The target was the acyl carrier protein of Owenweeksia hongkongensis: MSPAEVSEELLKFIQENLVDASLELTSKTDLHNVAGIDSMAMVEIILFIERKFGVSFSDDELNPKIFISVEVLSEAVLTHD

The starting antibody Fv (heavy chain H: and light chain L:, each numbered sequentially; target residues unprefixed) was: VH: QVQLVQSGAEVKKPGSSVKVSCKASGGTFYLFVISWVRQAPGQGLEWMGWILPILDKTNYAQKFQGRVIITADESSNTAYMELNSLKSEDTAVYYCAKEELLEVQGDSTNTALVMDIWGQGTMVTVSS VL: DIVLTQTPLSLPVSLGDQASISCRSSQSLLFGKGRTNLHWYLQKPGQSPKLLIYKVSNRASGVPDRFSGSGSGTDFTLKISRVEAEDLGVYFCSQYRYGKPFTFGAGTKLELK

The two are predicted to dock like this:
Amino acid sequence: MSPAEVSEELLKFIQENLVDASLELTSKTDLHNVAGIDSMAMVEIILFIERKFGVSFSDDELNPKIFISVEVLSEAVLTHD
Amino acid sequence: QVQLVQSGAEVKKPGSSVKVSCKASGGTFYLFVISWVRQAPGQGLEWMGWILPILDKTNYAQKFQGRVIITADESSNTAYMELNSLKSEDTAVYYCAKEELLEVQGDSTNTALVMDIWGQGTMVTVSS
Amino acid sequence: DIVLTQTPLSLPVSLGDQASISCRSSQSLLFGKGRTNLHWYLQKPGQSPKLLIYKVSNRASGVPDRFSGSGSGTDFTLKISRVEAEDLGVYFCSQYRYGKPFTFGAGTKLELK
Repeated sequence: MSPAEVSEELLKFIQENLVDASLELTSKTDLHNVAGIDSMAMVEIILFIERKFGVSFSDDELNPKIFISVEVLSEAVLTHD
Repeated sequence: QVQLVQSGAEVKKPGSSVKVSCKASGGTFYLFVISWVRQAPGQGLEWMGWILPILDKTNYAQKFQGRVIITADESSNTAYMELNSLKSEDTAVYYCAKEELLEVQGDSTNTALVMDIWGQGTMVTVSS
Repeated sequence: DIVLTQTPLSLPVSLGDQASISCRSSQSLLFGKGRTNLHWYLQKPGQSPKLLIYKVSNRASGVPDRFSGSGSGTDFTLKISRVEAEDLGVYFCSQYRYGKPFTFGAGTKLELK
């Protein structure tokens, strides 16, 4: 899958389910401080990634830095091995 | 198939503490979201808090903040709820529940986390 | 915290009746592009609660089609088209709006007249 395809799927999921309707989400939007993504929403994102892309992050791979933006999160999905 | 099995009933004195266990089988425990909900006799359901082991995060209802401690032990696939400074009004059945991610009409982008899997409940009686 | 107010608190019925239970939220539960995390649970005597309906109107697996949910914003309704003995128990609405605590309504006891 391409970076654009992963990013597009993540943006759609987050925009439709996890942020206020007034927010225009982009791949660079600060997910915590601007989009208001809380801990439960992060878990929904992780579960969505597992179901959609077949990627399961270990405890060691999960840290707040991968949730900075959709761009960073997409990179984490694509480089997961 | 995920199942949640809780520890047995407890009788406690006022001022003491109780720690209820919730052992999970099936699934990938560190990805679980475990909520704790209590129900006093003849009363409604009261959400106490949850733990998200994957993020090492807890969130407590304001009413219980400072008295409740929710933890998880990934080596035993067990979540715990400890309630301190017990009072008679803490007499209740305590449930653990796992959140499930359910899709609306098979749409992976239209989902909800809901408490779909519940433990059997643990009766805690606080009496002098 | 978002308060859910259920009415009635007790609903006496005869088998075969229609039943209607209301859940009113102190704040709008609308979020995102129409996402509304309003759920219904049934607790039968001596049992753990069981999920009945999620996201306003979606029946959980194994739930008969005589159960339906509707509503938006702050006002939500659970209906049972023809009450059967297995439907007796206490019905709870619940909500989660991201950034706020999870809450339940006080419950509605569906019982025989």

All structures and effects on binding were computed predictions rather than measurements.

The first design made the change L:F31Y, and predicted binding was essentially unchanged. The phenylalanine, in CDR-L1, had rested against target residues L18 and V19. Tyrosine kept both contacts, reached N17 and hydrogen-bonded to the L18 backbone, while H:E103 lost its packing against R51. The extra bond brought no net gain, so the starting sequence remained the running best.

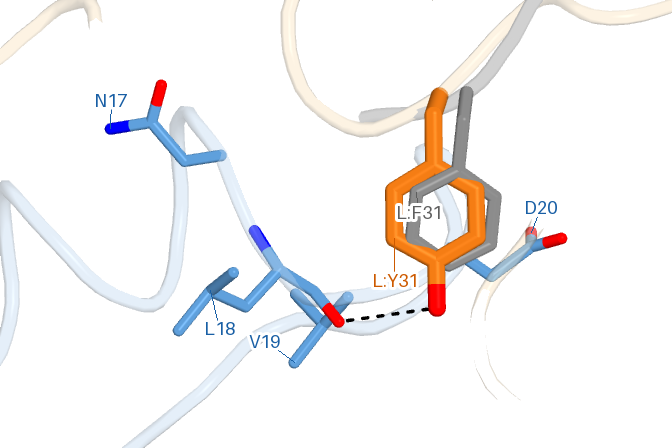
L:F31Y beside N17, L18 and V19, with the old side chain in gray, the new one in orange and target residues in blue. Dashes in these pictures mark polar contacts in a single prediction; the text counts only contacts that most of the models share.

Design 2 combined H:L31S, L:G32N and L:R97T and was predicted to be harmful. In CDR-L1, the asparagine replaced glycine's backbone hydrogen bond to V19 with bonds to the backbones of Q15, V19 and A21. However, the serine in CDR-H1 gave up leucine's light contact with V43, I46, L47 and E50, and the threonine in CDR-L3 lost a faint one with D20. H:Y30 also lost its bond to the F57 backbone. These losses may have outweighed the new bonds, and the changes were dropped.

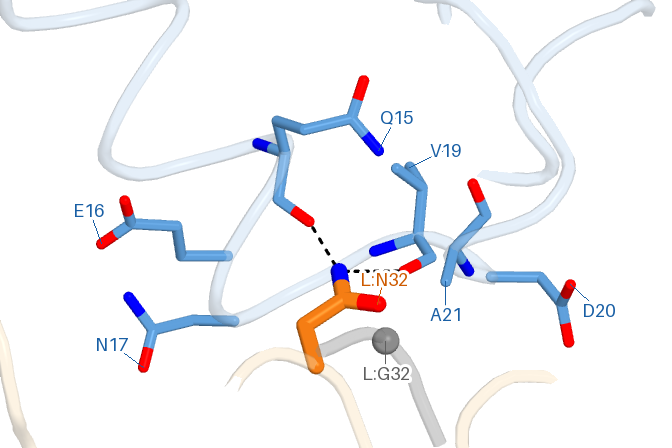
L:G32N with target residues Q15, E16, V19 and A21.

With H:Y30N, H:T109K and L:G32Y, design 3 was far inferior by the score. The original residues had all hydrogen-bonded to the target: H:Y30 to F57, H:T109 in CDR-H3 to N17, and L:G32 to V19. The new antibody could not be placed reliably on the target, so there were no contacts to show which change was responsible.

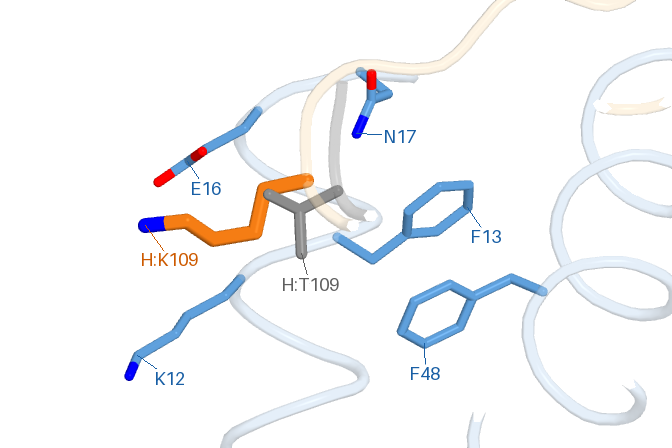
H:T109K with target residues K12, F13, E16, N17 and F48.

Design 4 introduced H:L55F, H:T109R and L:K100D, and predicted binding was improved. The arginine kept threonine's backbone bond to N17 and was long enough to lie against F48 and form a salt bridge with E9, although it also brought a positive charge close to K12. In CDR-H2, phenylalanine covered the hydrophobic M42 and V43, as leucine had. Neither residue at L:100 made a lasting target contact. Elsewhere, H:T111 gained a hydrogen bond to E44. No single change could be credited, and all three entered the running best.

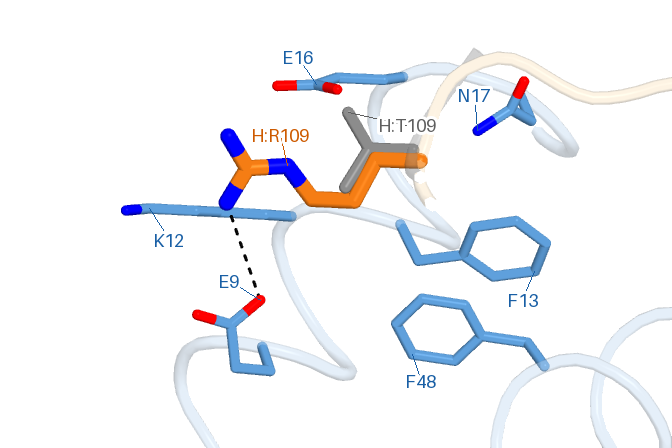
H:T109R with target residues E9, K12, N17 and F48.

The changes in design 5, H:Y30N, H:R109H and L:Y98F, were together predicted to be harmless but no help. Asparagine traded tyrosine's packing and its bond to F57 for a hydrogen bond to D59, and histidine held E9 by a hydrogen bond instead of a salt bridge. In CDR-L3, removing the tyrosine hydroxyl removed a bond to E44, which now paired with L:R35. These exchanges may have roughly cancelled, and the running best stood.

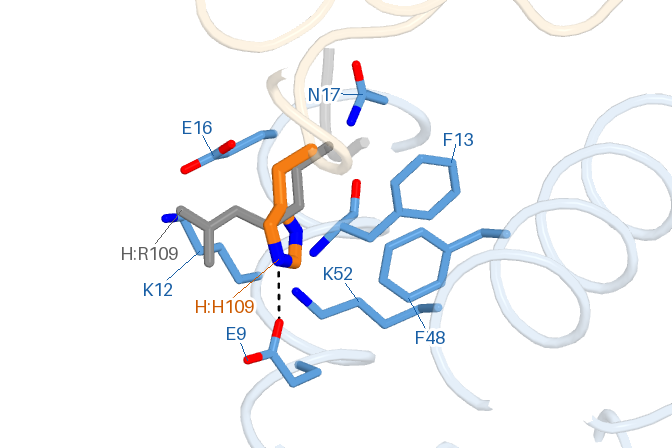
H:R109H with target residues E9, K12, F13 and F48.

Design 6, carrying H:F55Y and H:N110Y, was expected to hurt binding. H:Y55 kept M42 and V43 and added P64, while H:Y110 in CDR-H3 lay against E16, where asparagine had only grazed N17. Against this, H:Y30 left S58, H:I54 left D59 and H:T111 lost its bond to E44. Those losses, or the cost of placing a hydroxyl on a hydrophobic patch, may explain the result. Neither change was kept.

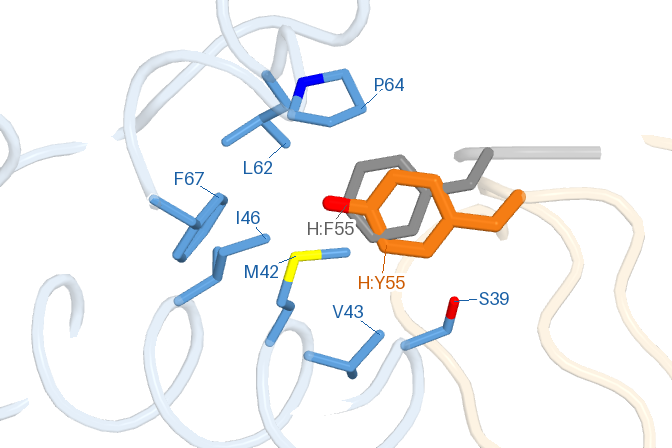
H:F55Y with target residues M42, V43 and P64.

L:Y98H was the sole change in design 7, and its predicted effect was positive. Tyrosine had touched L18 and hydrogen-bonded to E44, whereas the smaller histidine only skimmed L18, G36, D38 and A41. Meanwhile L:R35 formed a salt bridge with E44, and H:L52 gained contact with M40. Removing the tyrosine may have freed E44 for a charged partner. That reading is tentative, because the same bridge had appeared without a gain in design 5, albeit alongside other changes. Design 7 became the running best.

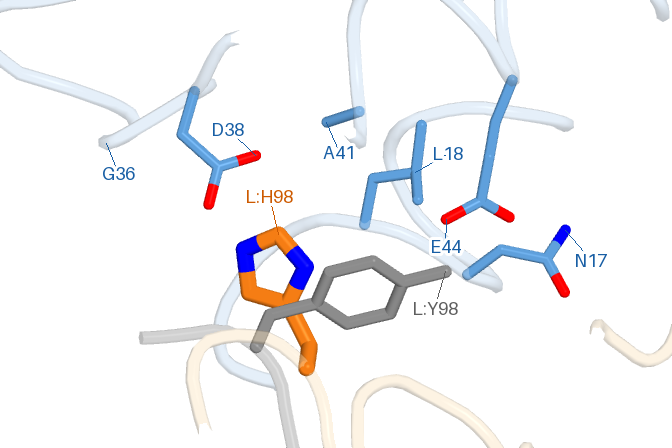
L:Y98H with target residues L18, G36, D38, A41 and E44.

Design 8 paired H:Y30R with H:L101Q and left predicted binding about the same. Arginine preserved the bond to the F57 backbone and formed a salt bridge with D59, but lost tyrosine's contact with S58. In CDR-H3, glutamine stayed against L47, as leucine had, and hydrogen-bonded to R51 and the E44 backbone. Polar groups must shed water to form such bonds, which may have offset their benefit. The pair was not carried forward.

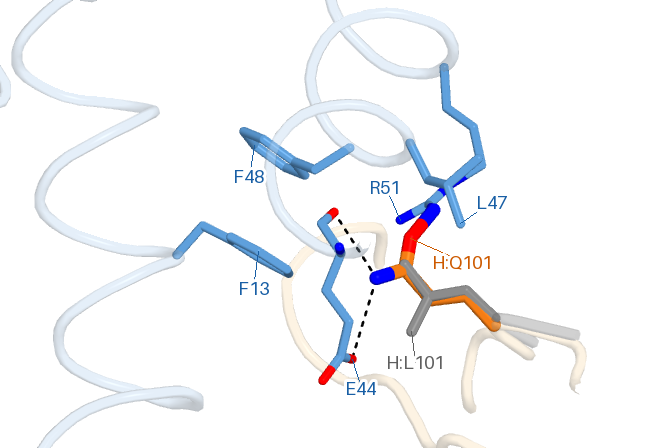
H:L101Q with target residues E44, L47 and R51.

For H:S108M, H:R109Y and L:R35F in design 9, the predicted effect was neutral. Methionine extended serine's contact with F48 to K52. Tyrosine replaced the arginine's salt bridges to E9 and E16 with hydrogen bonds to E9 and K52, still lying along K12, F13 and F48. In CDR-L1, phenylalanine touched E16 but could not keep the salt bridge to E44. Added packing seemingly balanced the lost charge pairs, and design 7 remained the running best.

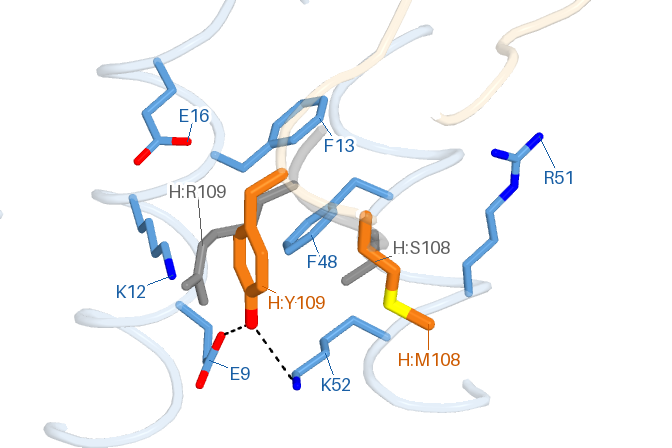
H:R109Y and H:S108M with target residues E9, K12, F13, F48 and K52.

Design 10, with H:L52V and L:H98R, was superior by the score. Where histidine had made only glancing contacts, arginine lay against L18 and formed its own salt bridge with E44, a plausible fit for a long side chain with a charged tip. In CDR-H2, the shorter valine kept S39 but let go of M40 and V43. Around it, H:V33 regained V43 and H:F55 shifted from V43 to I46 and P64. The gain could have come from the charge pair, the repacking or both, and both changes joined the running best.

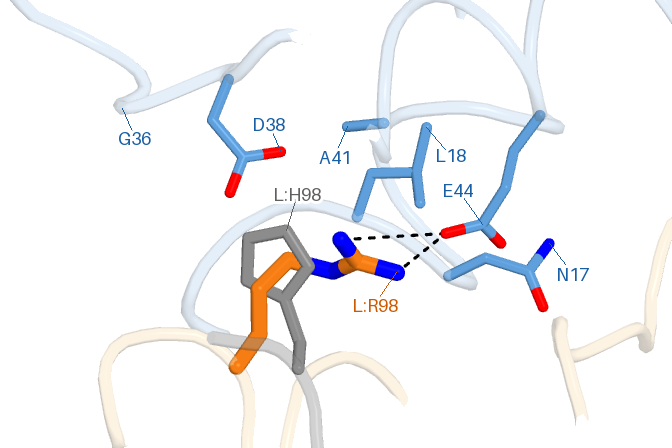
L:H98R with target residues L18, D38, A41 and E44.

L:G32A, L:Y96W and L:R97G made up design 11, in which predicted binding was reduced. Alanine settled against N17, whereas glycine had only brushed Q15, E16, V19 and A21. In CDR-L3, tryptophan met M40 just as tyrosine had, and L:97 had no stable contact before or after. L:R98 lost its contact with L18, but otherwise the contacts explained little. Removing one glycine and adding another may have altered the loops' preferred shapes. The changes were discarded.

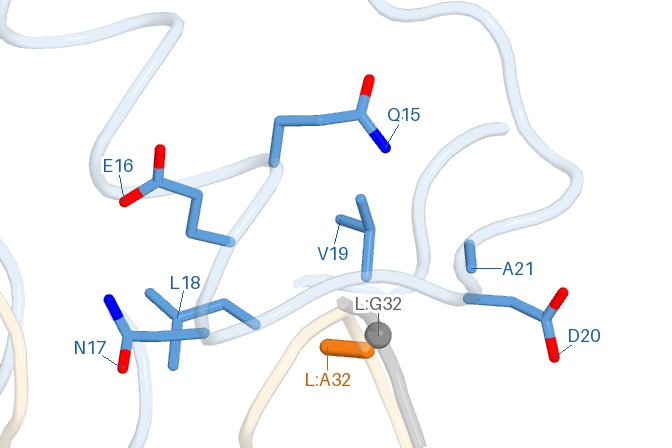
L:G32A with target residues Q15, E16, N17, V19 and A21.

In design 12, H:P53I was predicted to be harmless, without improving on the running best. Neither proline nor isoleucine at this CDR-H2 position engaged the target steadily. The differences were indirect and mixed: H:V52 reached M40, for example, while H:L31 left I46 and H:R109 lost its salt bridge with E9. Proline was retained.

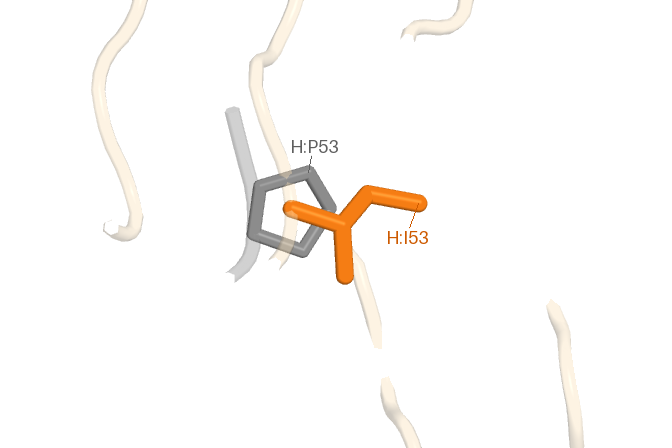
H:P53I, with no target residue near enough to be drawn.

Design 13 tried H:L101Q alone and was about level with the running best by the score. Leucine had lain against L47 and R51, with a backbone bond to R51. Glutamine kept L47 and hydrogen-bonded to both E44 and R51. As in design 8, the extra polar bonds brought no advantage, suggesting that either side chain suited this partly hydrophobic, partly charged surface. Leucine stayed.

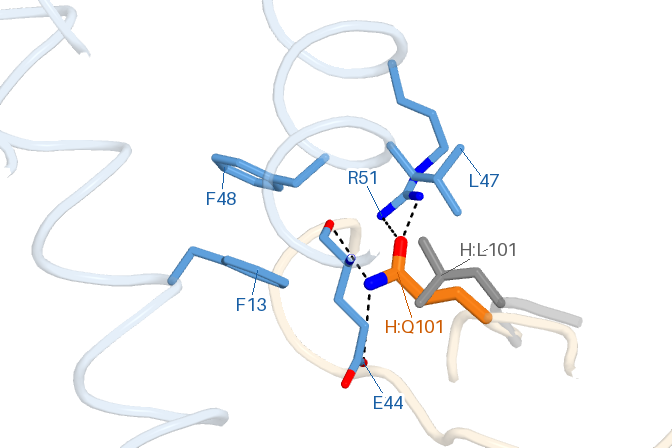
H:L101Q with target residues E44, L47, F48 and R51.

Design 14 brought together H:I54N, H:N110L and L:F102Y, and the predicted effect was negative. In CDR-H2, isoleucine had touched D59 and L62, while asparagine kept only L62. H:110 remained at the fringe of the interface, and L:102 in CDR-L3 still met M40. Both H:I54N and L:F102Y put more polar side chains against hydrophobic target residues, a possible cause, though neither was tested alone. None of the changes was adopted.

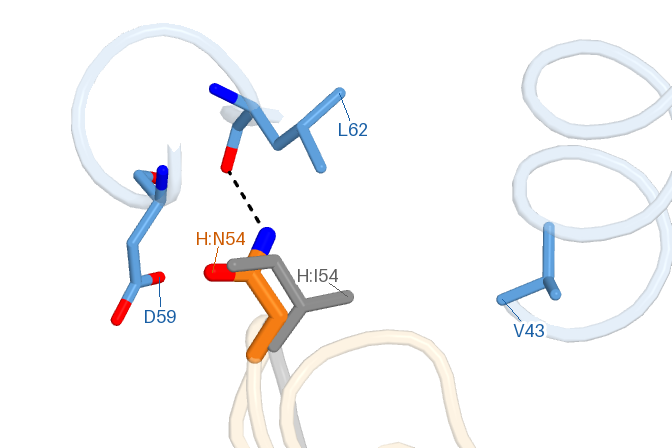
H:I54N with target residues V43, D59 and L62.

H:L31F, the only change in design 15, was expected to hurt. Leucine had rested on I46, and phenylalanine kept that contact while adding F57 and L62, with nothing lost elsewhere. The contacts therefore did not explain the result. The rigid, bulkier ring may have fitted this hydrophobic patch less comfortably, and leucine was kept.

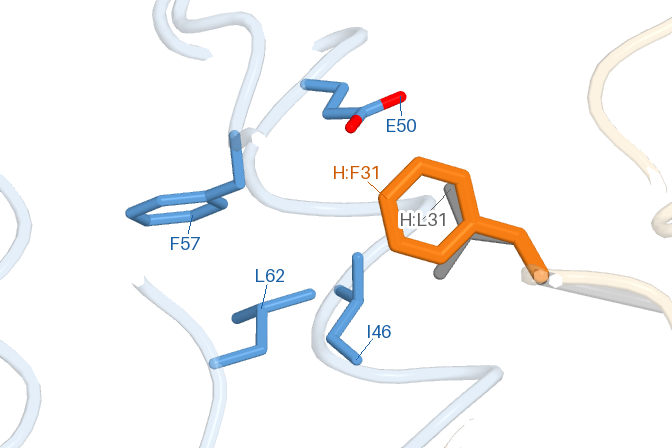
H:L31F with target residues I46, E50, F57 and L62.

Design 16 restored a starting residue through H:R109T, and predicted binding was practically unchanged. Threonine kept the contact with K12 and the backbone bond to N17, losing both the attraction to E9 and the like-charge approach to K12. The two may have cancelled. This hinted that the gain in design 4 owed more to H:L55F or L:K100D, although the surrounding sequence had since changed. The arginine remained.

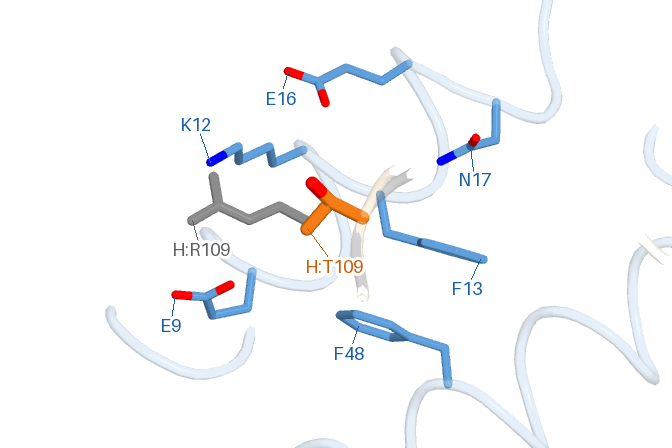
H:R109T with target residues E9, K12 and N17.

Design 10 was the best overall, far superior to the start by the score and with a confidently predicted interface. It carried H:L52V, H:L55F, H:T109R, L:Y98R and L:K100D, giving the sequence: VH: QVQLVQSGAEVKKPGSSVKVSCKASGGTFYLFVISWVRQAPGQGLEWMGWIVPIFDKTNYAQKFQGRVIITADESSNTAYMELNSLKSEDTAVYYCAKEELLEVQGDSRNTALVMDIWGQGTMVTVSS VL: DIVLTQTPLSLPVSLGDQASISCRSSQSLLFGKGRTNLHWYLQKPGQSPKLLIYKVSNRASGVPDRFSGSGSGTDFTLKISRVEAEDLGVYFCSQYRRGDPFTFGAGTKLELK

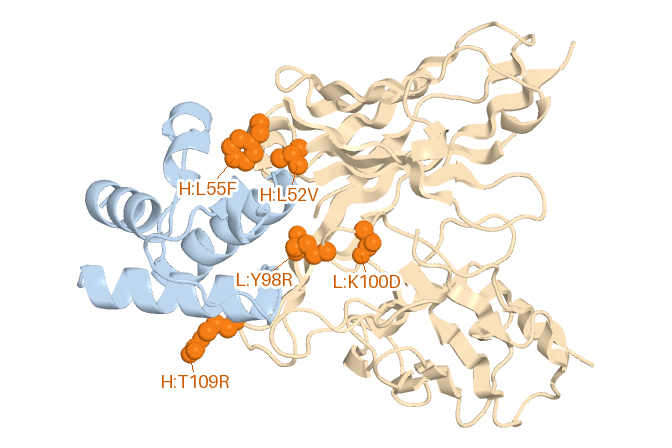
The whole final complex, with the target in pale blue, the binder in pale orange and side chains that differ from the start as orange spheres.

Overall, the predictions favored a binder that covered the target's hydrophobic surface and met the neighboring charges with opposite ones. M40 was surrounded by largely aromatic and aliphatic residues, including H:V33, H:W50, H:L113, L:Y96 and L:F102. The patch of M42, I46, L62 and P64 was covered by H:L31, H:I54 and H:F55. Designs with more polar residues at H:31, H:54, H:55 or L:102 all fared worse, though each included other changes. Extra bulk at H:31 was unfavorable by itself.

At L:98, near E44, the predictions preferred histidine to tyrosine, and arginine did better still when paired with the smaller valine at H:52. L:K33 and L:R35 complemented E16, and H:E103 complemented R51. Hydrogen bonds from H:Y30 to the F57 backbone and from the H:109 backbone to N17 completed the arrangement, with several side chains tolerated at H:109 and either leucine or glutamine at H:101. Glycine looked safest at L:32, since every combination that replaced it did worse. The predictions gave little reason to add hydrogen bonds or larger rings merely to make more contacts.